Side-chain replacements in a minibinder against a DUF169 domain-containing protein

The site posed a problem of mixed chemistry. Its nonpolar side chains, which favor burial, lay among charged groups and loop backbone, which need water or a polar partner. The target was a DUF169 domain-containing protein from Acidobacteriota, possibly a single domain of it, and the binder had 78 residues.

Target sequence: MLSYAEFSNNLTEKLKLSHIPVGIAFLDEAPAGVKHYDKAVPSACTFWTAAERELFYATASDHYNCPIGAITQGFPIPQAVSDEAMELIGMMGKISYLEAAEASNVPTVEKKHSVVVYGPLRDFDKIHPDVVLLIATPFQAMMISEASGVASWGAGHESRVLGRPACAVIPMSMKNNNTTVSMACMGARTFAGIGNDEVLISIPARAIVKLQERLPVILDANVGMKEYYDGHKGNFTPA

Starting binder sequence: DDDFSDSDFPEDDPENLKALLLMMRFMRQIEAIEDPAEQRRQAERKLRAFIKRFPGEGVANLRFMFHFFVFRLGLVSA

Structure prediction before any mutation:
Amino acid sequence: MLSYAEFSNNLTEKLKLSHIPVGIAFLDEAPAGVKHYDKAVPSACTFWTAAERELFYATASDHYNCPIGAITQGFPIPQAVSDEAMELIGMMGKISYLEAAEASNVPTVEKKHSVVVYGPLRDFDKIHPDVVLLIATPFQAMMISEASGVASWGAGHESRVLGRPACAVIPMSMKNNNTTVSMACMGARTFAGIGNDEVLISIPARAIVKLQERLPVILDANVGMKEYYDGHKGNFTPA
Amino acid sequence: DDDFSDSDFPEDDPENLKALLLMMRFMRQIEAIEDPAEQRRQAERKLRAFIKRFPGEGVANLRFMFHFFVFRLGLVSA
Repeated sequence: MLSYAEFSNNLTEKLKLSHIPVGIAFLDEAPAGVKHYDKAVPSACTFWTAAERELFYATASDHYNCPIGAITQGFPIPQAVSDEAMELIGMMGKISYLEAAEASNVPTVEKKHSVVVYGPLRDFDKIHPDVVLLIATPFQAMMISEASGVASWGAGHESRVLGRPACAVIPMSMKNNNTTVSMACMGARTFAGIGNDEVLISIPARAIVKLQERLPVILDANVGMKEYYDGHKGNFTPA
Repeated sequence: DDDFSDSDFPEDDPENLKALLLMMRFMRQIEAIEDPAEQRRQAERKLRAFIKRFPGEGVANLRFMFHFFVFRLGLVSA
């Protein structure tokens, strides 16, 4: 297995990523030598953008400005915060911000933790990320999905796509033990800088080795496929 | 004319938790008002009070959510 730095550099270079891979680790205590993030962020998902530049940890209370995010990340939070967040989800459903069925079954990170470490994936060494988070174009997501073995031709899979809330992609990828793609949400596009032409990808720790091994094969195959199609475009034009 | 007091919150609560709790209180109070003209007046007043008490960057998402909620209910302008 490549180091996290080697893996991050390989992903970035091979896919020409505009956003470097971010690591996220759910820990039961603040790790030695990692600073507490000392700036206010407008929303919990802003930590993903900050994590492109520096390695830090954040506490449960650092996420209370995003009650939906606090729930999805499964922080050990006061019951009062949990109760208010669930009511907020219900109220947002009344204005058609959330699907009513989704409001009653919000996915959560099940791993016990008290802090979250965020940072560039290349800065992870002794700390092992639980997920690698990527902001990527659909083309980059296509390559990652194929390399992860999650690009399905339709047999036996759910036809729905993940969307709001964008942060749910993290617990969903951990629950599924495989790369998961989300269309994101307007909140994350606003507060984490996800462009209109970008999607959000969560790669859980258990999926890293397979992706790492398969990515060169998938990229090479797609280069060959593109060369074939480019060379034969004239054969598909009617006479 | 205070809609809240800082003594309404546990003394050691983080600022963003206090903001979340106040936002939810205000949203519930606004929903409970039956007269539309009074509801709009209260929505605007409570939104201003919330922004005044919690102007910081660390609660910007909560200010957005509160404003968006009352805007989508037709009670304030964008």

All structures and effects on binding were estimated by computation, and experiments would be needed to confirm them.

The binder initially met the target through its first and third helices and the loops preceding them. They faced a helical stretch of the target from Glu84 to Ile95, a patch from Ser61 to Pro67, and the loop around Pro42. Every replacement was made in the binder, and each mutant was compared with the working design, the best sequence up to that point.

Met27→Phe/Phe64→Val was predicted to be damaging. In the first helix, Met27 had rested against the target's Leu88 and Met91, while Phe64 in the third helix had only grazed the target's Phe191. The mutant had no reliable bound arrangement. A rigid ring may have fitted less well than flexible methionine, or the branched valine may have unsettled its helix. The starting sequence remained the working design.

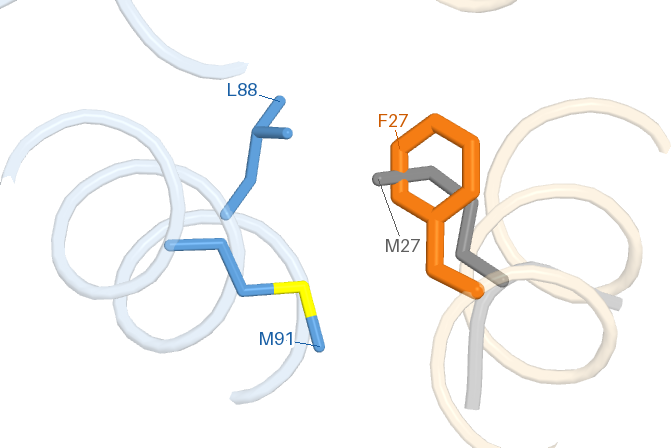
Met27→Phe beside target Leu88 and Met91, with the old side chain in gray, the new one in orange and target residues in blue. Dashes in these pictures mark polar contacts in a single prediction; the text counts only contacts that most of the models share.

Predicted binding was weaker with Asn61→Lys/Phe69→Val, and the pair was dropped. Asn61 had hydrogen-bonded to the backbone of target Asn65, and its own backbone to that of target Pro42. Lysine lost both bonds, although it formed one to target Ser43. Phe69 had lain against target Met91 and Ile95, whereas valine only brushed Met92 and Ile95. Either the lost backbone bonds or the reduced nonpolar cover could have been responsible.

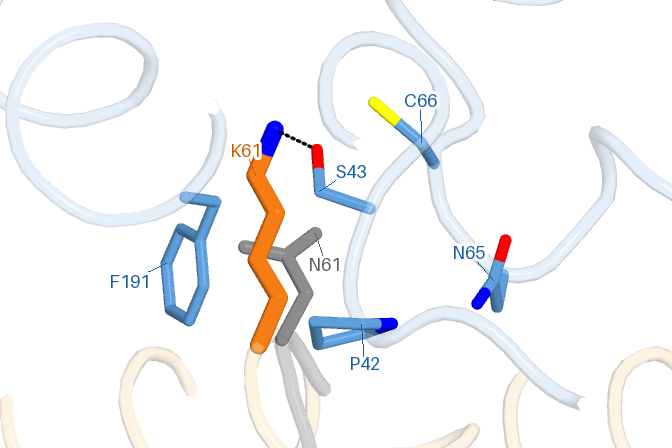
Asn61→Lys with target Pro42, Ser43, Asn65, Cys66 and Phe191.

Leu20→Phe/Arg40→Lys was predicted to be advantageous and became the working design. From the first helix, Leu20 had contacted target Pro67. Phenylalanine kept that contact and extended to Glu84, Ala85 and Leu88, while binder Leu62 also came against Pro67. Position 40, in the second helix, had no lasting target contact with either side chain. The larger ring filling space between two parts of the target was the likelier explanation, though it was not tested alone.

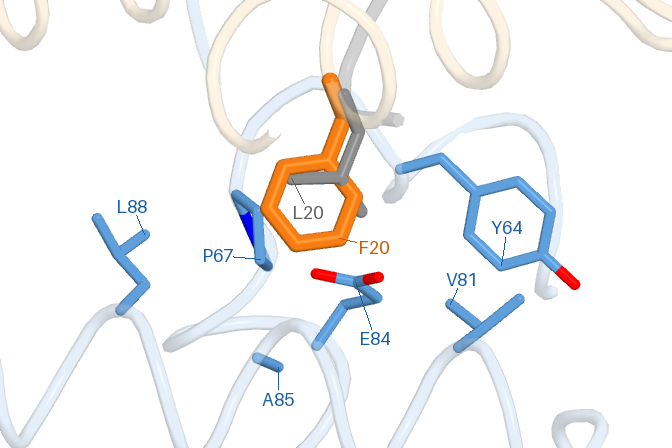
Leu20→Phe among target Tyr64, Pro67, Val81, Glu84, Ala85 and Leu88.

Leu21→Arg/Ala78→Pro was predicted to be neutral. Leu21 had leaned on target Glu84, and arginine merely skimmed Ala80, Val81 and Glu84, without a salt bridge despite its complementary charge. Position 78, at the binder's C-terminus, made no steady contact before or after. Neither replacement was retained from this mutant.

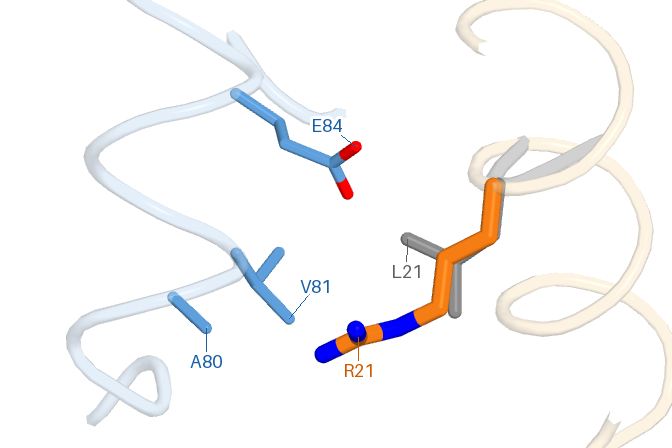
Leu21→Arg near target Ala80, Val81 and Glu84.

With Arg28→Leu/Leu62→Gly, predicted binding was much weaker. Arg28 in the first helix had formed salt bridges with target Glu84 and Glu87, which leucine could not do. Leu62 in the third helix had covered target Asn65 and Pro67, and glycine removed that cover while probably making the helix more flexible. No dependable complex emerged to separate these effects, and the working design stood.

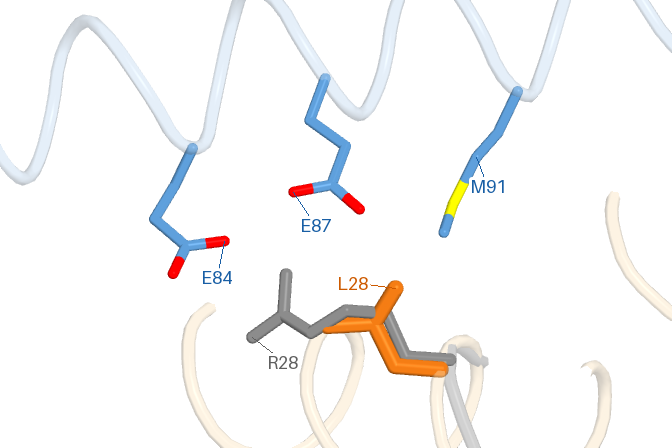
Arg28→Leu, laid onto the earlier design's pose, with target Glu84, Glu87 and Met91.

Leu62→Ser/Phe68→Ala was predicted to be deleterious and was not kept. Serine held neither of leucine's contacts with target Asn65 and Pro67. Further along the third helix, Phe68 had met target Ile95 and Tyr97, but alanine scarcely reached Ile95. Binder Glu31 gained contact with target Lys94, apparently too little to offset the shortening of both side chains.

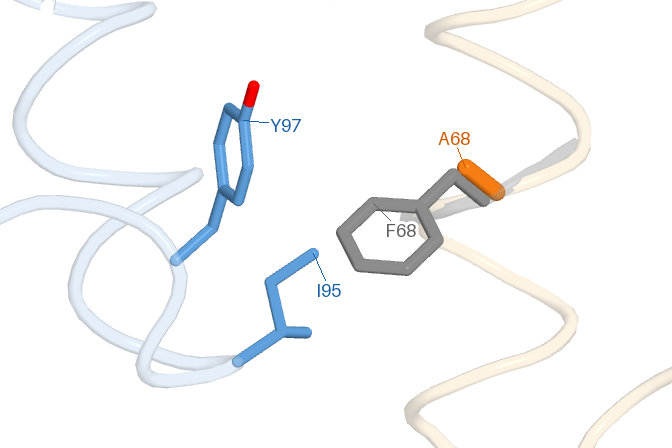
Phe68→Ala beside target Ile95 and Tyr97.

For Glu57→His/Met65→Phe/Phe68→Met, predicted binding was weaker. In the loop before the third helix, histidine extended Glu57's contact with target Pro42 to Ala40 and Val41. Phenylalanine at 65 kept target Leu88 and added Met92. However, methionine at 68 held target Tyr97 but not Ile95, and binder Phe69 lost target Met92. With gains alongside losses, the contacts did not clearly explain the result. The working design was unchanged.

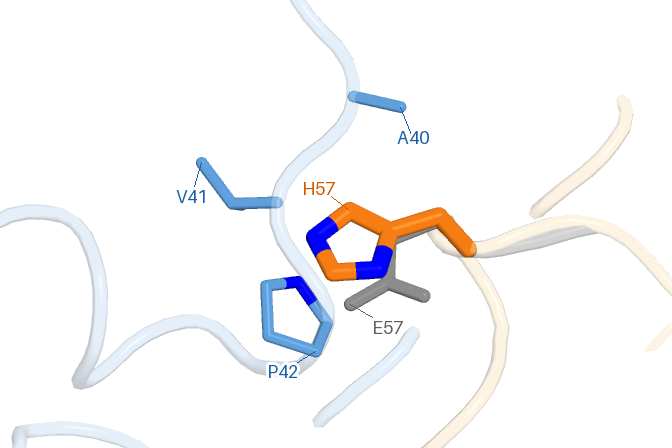
Glu57→His along target Ala40, Val41 and Pro42.

Ala60→Gly/Phe68→Pro was predicted to be severely damaging and was discarded. Ala60 had touched target Pro42, and Phe68 had covered target Ile95 and Tyr97. The mutant could not be placed on the target with confidence. Both positions lay in the third helix, where glycine adds flexibility and proline removes a backbone hydrogen-bond donor, so the helix itself may have suffered.

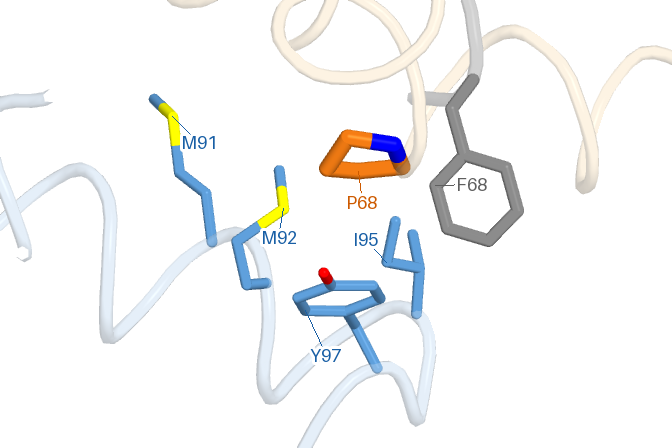
Phe68→Pro, laid onto the earlier design's pose, with target Met91, Met92, Ile95 and Tyr97.

Predicted binding was stronger with Asp2→Glu/Leu21→Arg/Leu62→His, and all three were carried forward. Histidine preserved leucine's contacts with target Asn65 and Pro67 and added a hydrogen bond to the Asn65 backbone. Arg21 this time lay against target Val81 and Glu84 and formed a salt bridge with the latter. Position 2 had no steady contact in either form. Binder Phe20 gained target Val81, while binder Gly58 lost its bond to Asn65 and binder Met65 lost target Leu88. Since Arg21 had appeared in a neutral mutant, histidine was a plausible source of the gain, alone or together with it.

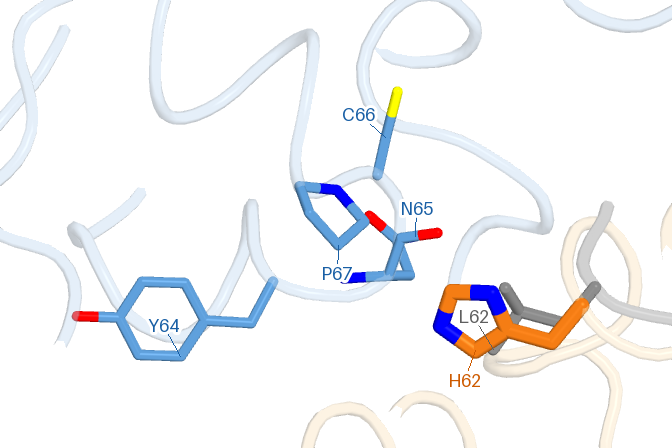
Leu62→His with target Tyr64, Asn65, Cys66 and Pro67.

Phe20→Met/Arg21→Thr was predicted to be strongly deleterious. Methionine kept target Pro67 and Glu84 and reached Leu88, but gave up Val81 and Ala85. Threonine lost the salt bridge and hardly met Glu84. Binder Asn16, Leu17 and Glu57 also lost interactions, with target Ser61, Val81 and Pro42 respectively, although binder Asn61 gained contact with Pro42. The start of the first helix seemed less well seated, and the mutant was set aside.

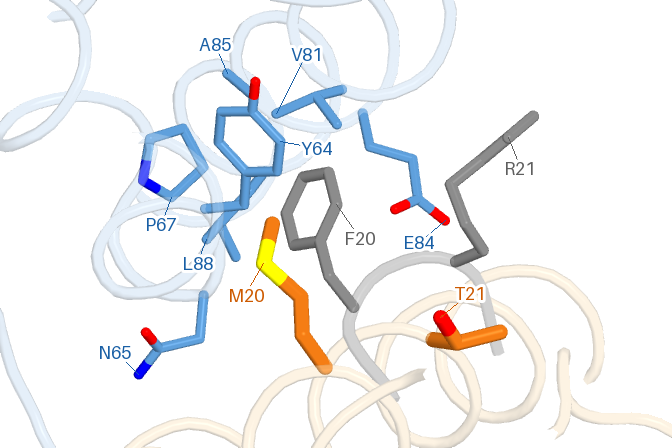
Phe20→Met and Arg21→Thr with target Tyr64, Asn65, Pro67, Val81, Glu84, Ala85 and Leu88.

His62→Ser/Phe68→Glu/Phe69→Tyr gave far weaker predicted binding and was not adopted. Serine lost histidine's hydrogen bond and its contacts with target Asn65 and Pro67. Glutamate put a charge where a ring had covered target Ile95 and Tyr97, and made only glancing contact with Ile95. Tyr69 kept phenylalanine's contacts with target Met91, Met92 and Ile95. The visible losses were therefore at 62 and 68, though the added hydroxyl could also have carried a cost.

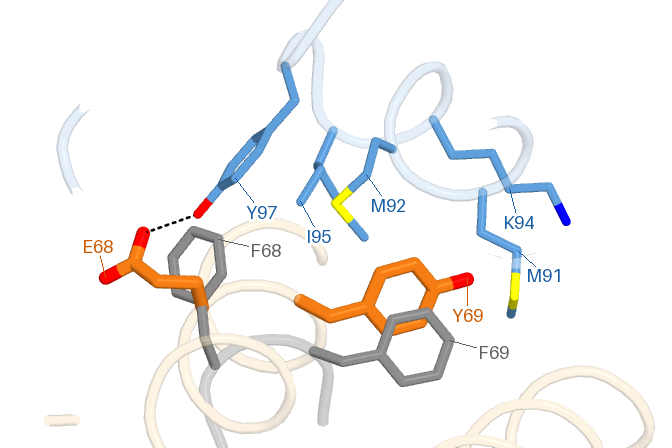
Phe69→Tyr and Phe68→Glu with target Met91, Met92, Lys94, Ile95 and Tyr97.

Phe69→Tyr/Leu73→Ile was predicted to be highly damaging. Tyrosine retained target Met92 and Ile95 but here lost Met91. Leu73 had rested on Ile95, and isoleucine, which branches closer to the backbone, made no steady contact. Elsewhere, binder Leu17 and Arg21 lost close contact with target Tyr64 and Glu84, while binder Phe20, Ala60 and Phe64 gained contacts. Small changes in shape near Ile95 may have shifted the whole binder. The working design kept Phe69 and Leu73.

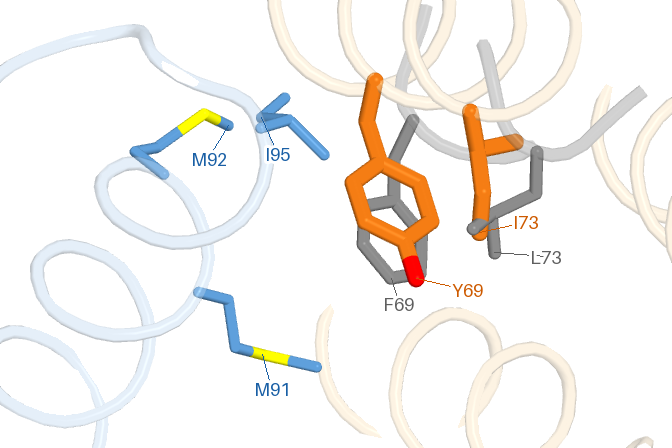
Phe69→Tyr and Leu73→Ile facing target Met91, Met92 and Ile95.

Predicted binding was much weaker for Phe20→Gln/Met65→Pro, which was rejected. Phe20 had spanned target Pro67, Val81, Glu84 and Ala85, and Met65 had met target Met92. No trustworthy bound model resulted. Glutamine brought a polar amide to a largely nonpolar spot, and proline probably disrupted the third helix; either might have been enough.

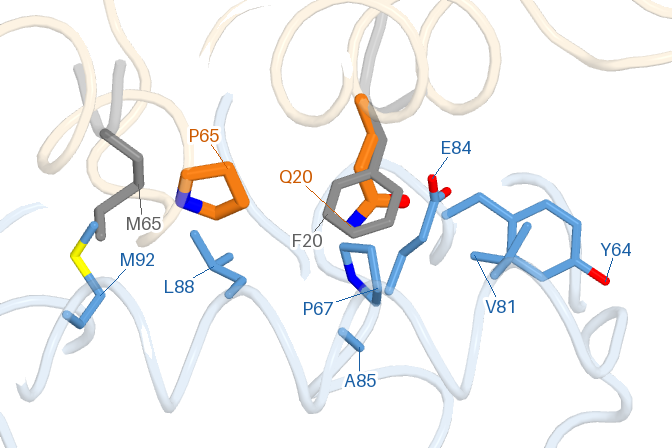
Phe20→Gln and Met65→Pro, laid onto the earlier design's pose, with target Tyr64, Pro67, Val81, Glu84, Ala85, Leu88 and Met92.

Glu31→Tyr/Arg72→Ser was predicted to be deleterious. In the first helix, tyrosine exchanged Glu31's salt bridge with target Lys94 for contacts with Met91 and Lys94. In the third, serine still touched target Ile95, as arginine had. Binder Leu17, Arg21 and Met24 lost close contact with target Tyr64, Glu84 and Met91 respectively. The ring apparently did not make up for the charge pair, though serine may have contributed. Neither replacement was kept.

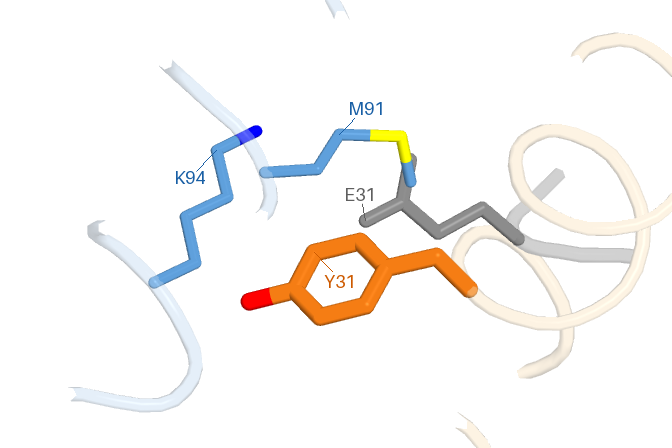
Glu31→Tyr beside target Met91 and Lys94.

Asp13→Glu/Phe68→Tyr was predicted to be beneficial and became the working design. Loop position 13 had no steady target contact either way. Tyr68 remained on target Ile95 but no longer held Tyr97. Binder Arg21 lost its salt bridge and close contact with target Glu84, and binder Arg28 lay less closely against target Glu87. These contacts did not account for the improvement.

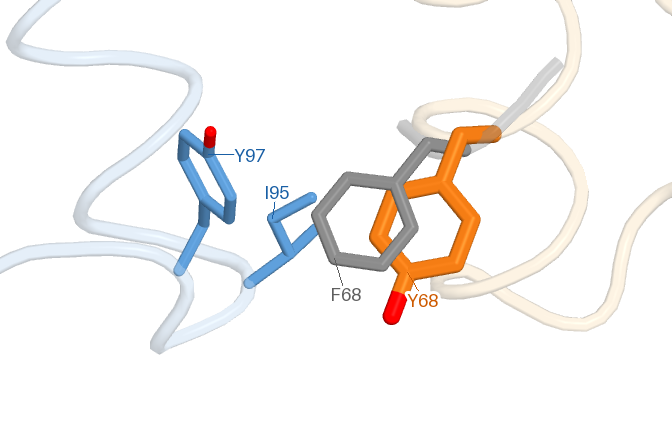
Phe68→Tyr near target Ile95 and Tyr97.

Arg21→Asn/Met24→Lys/His62→Val left predicted binding far weaker, with no reliable complex, and was dropped. Arg21 had by then only brushed target Glu84, but Met24 in the first helix had contacted target Glu84, Glu87, Leu88 and Met91. Although the glutamates might seem to invite lysine, its charge may have been poorly accommodated beside Leu88 and Met91. Valine also replaced the histidine that had lain against target Asn65, so the cause remained uncertain.

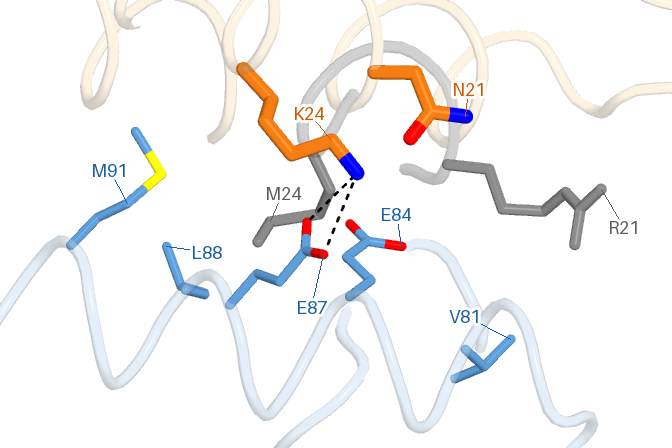
Met24→Lys and Arg21→Asn with target Val81, Glu84, Glu87, Leu88 and Met91.

Phe20→Tyr/Met27→Arg/Tyr68→Ile was predicted to be severely deleterious and was not retained. It added a hydroxyl to the ring between target Pro67 and Ala85, put a charge where methionine had met target Leu88 and Met91, and removed a ring from target Ile95. The mutant had no convincing placement. Burying polar groups was a plausible penalty, but no single replacement could be blamed.

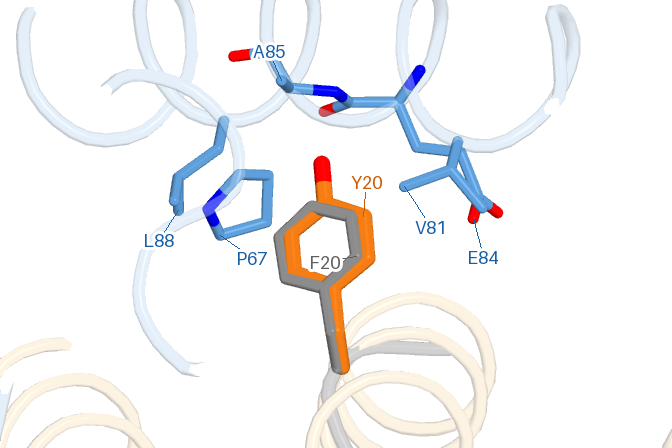
Phe20→Tyr, laid onto the earlier design's pose, with target Pro67, Val81, Glu84, Ala85 and Leu88.

With Glu57→Thr/Phe64→Trp/Leu73→Ile, predicted binding was much weaker. The original side chains had contacted target Ala40 and Pro42, Phe191, and Ile95 respectively, and the mutant gave no dependable bound structure. Tryptophan may have crowded the space by Phe191, threonine may have lacked reach, and isoleucine had already lost Ile95 in another mutant. The working design stayed as it was.

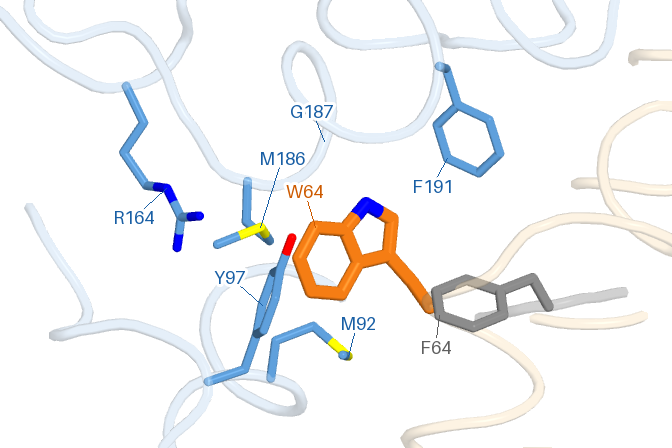
Phe64→Trp, laid onto the earlier design's pose, with target Met92, Tyr97, Arg164, Met186, Gly187 and Phe191.

The best design overall carried Asp2→Glu/Asp13→Glu/Leu20→Phe/Leu21→Arg/Arg40→Lys/Leu62→His/Phe68→Tyr. Its predicted binding was far stronger than that of the start, and its interface was modelled with confidence.

Final binder sequence: DEDFSDSDFPEDEPENLKAFRLMMRFMRQIEAIEDPAEQKRQAERKLRAFIKRFPGEGVANHRFMFHYFVFRLGLVSA

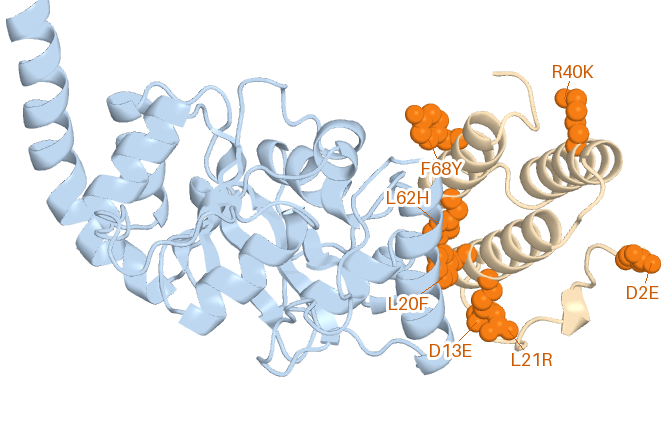
The whole final complex, with the target in pale blue, the binder in pale orange and the side chains that differ from the start as orange spheres.

On the binder's first helix, the predictions favored phenylalanine at 20, bridging target Pro67, Val81, Glu84 and Ala85, and flexible nonpolar side chains such as Met24 and Met27 over target Leu88 and Met91. Beside these, binder Arg28 paired with target Glu84 and Glu87, and binder Glu31 with target Lys94. The salt bridge from Arg21 appeared dispensable. Binder Pro14, Asn16 and Leu17 met target Tyr64 but were never varied.

On the third helix, they favored Asn61 for its backbone bonds to target Pro42 and Asn65, and a side chain at 62 able to reach Asn65, with histidine in the best design although its hydrogen bond did not persist. Target Ile95 was best surrounded by an aromatic ring at 68, phenylalanine at 69, leucine at 73 and Arg72, which also bonded to its backbone. Binder Phe64 and Met65 covered target Phe191 and Met92.

Because replacements were always tested in groups, the warnings for individual positions remained inferences. The predictions disfavored mutants with glycine or proline in the third helix, small side chains at 62 or 68, polar or charged groups at 20, 24, 27 or 69, isoleucine at 73, or the loss of the charge pairs at 28 and 31.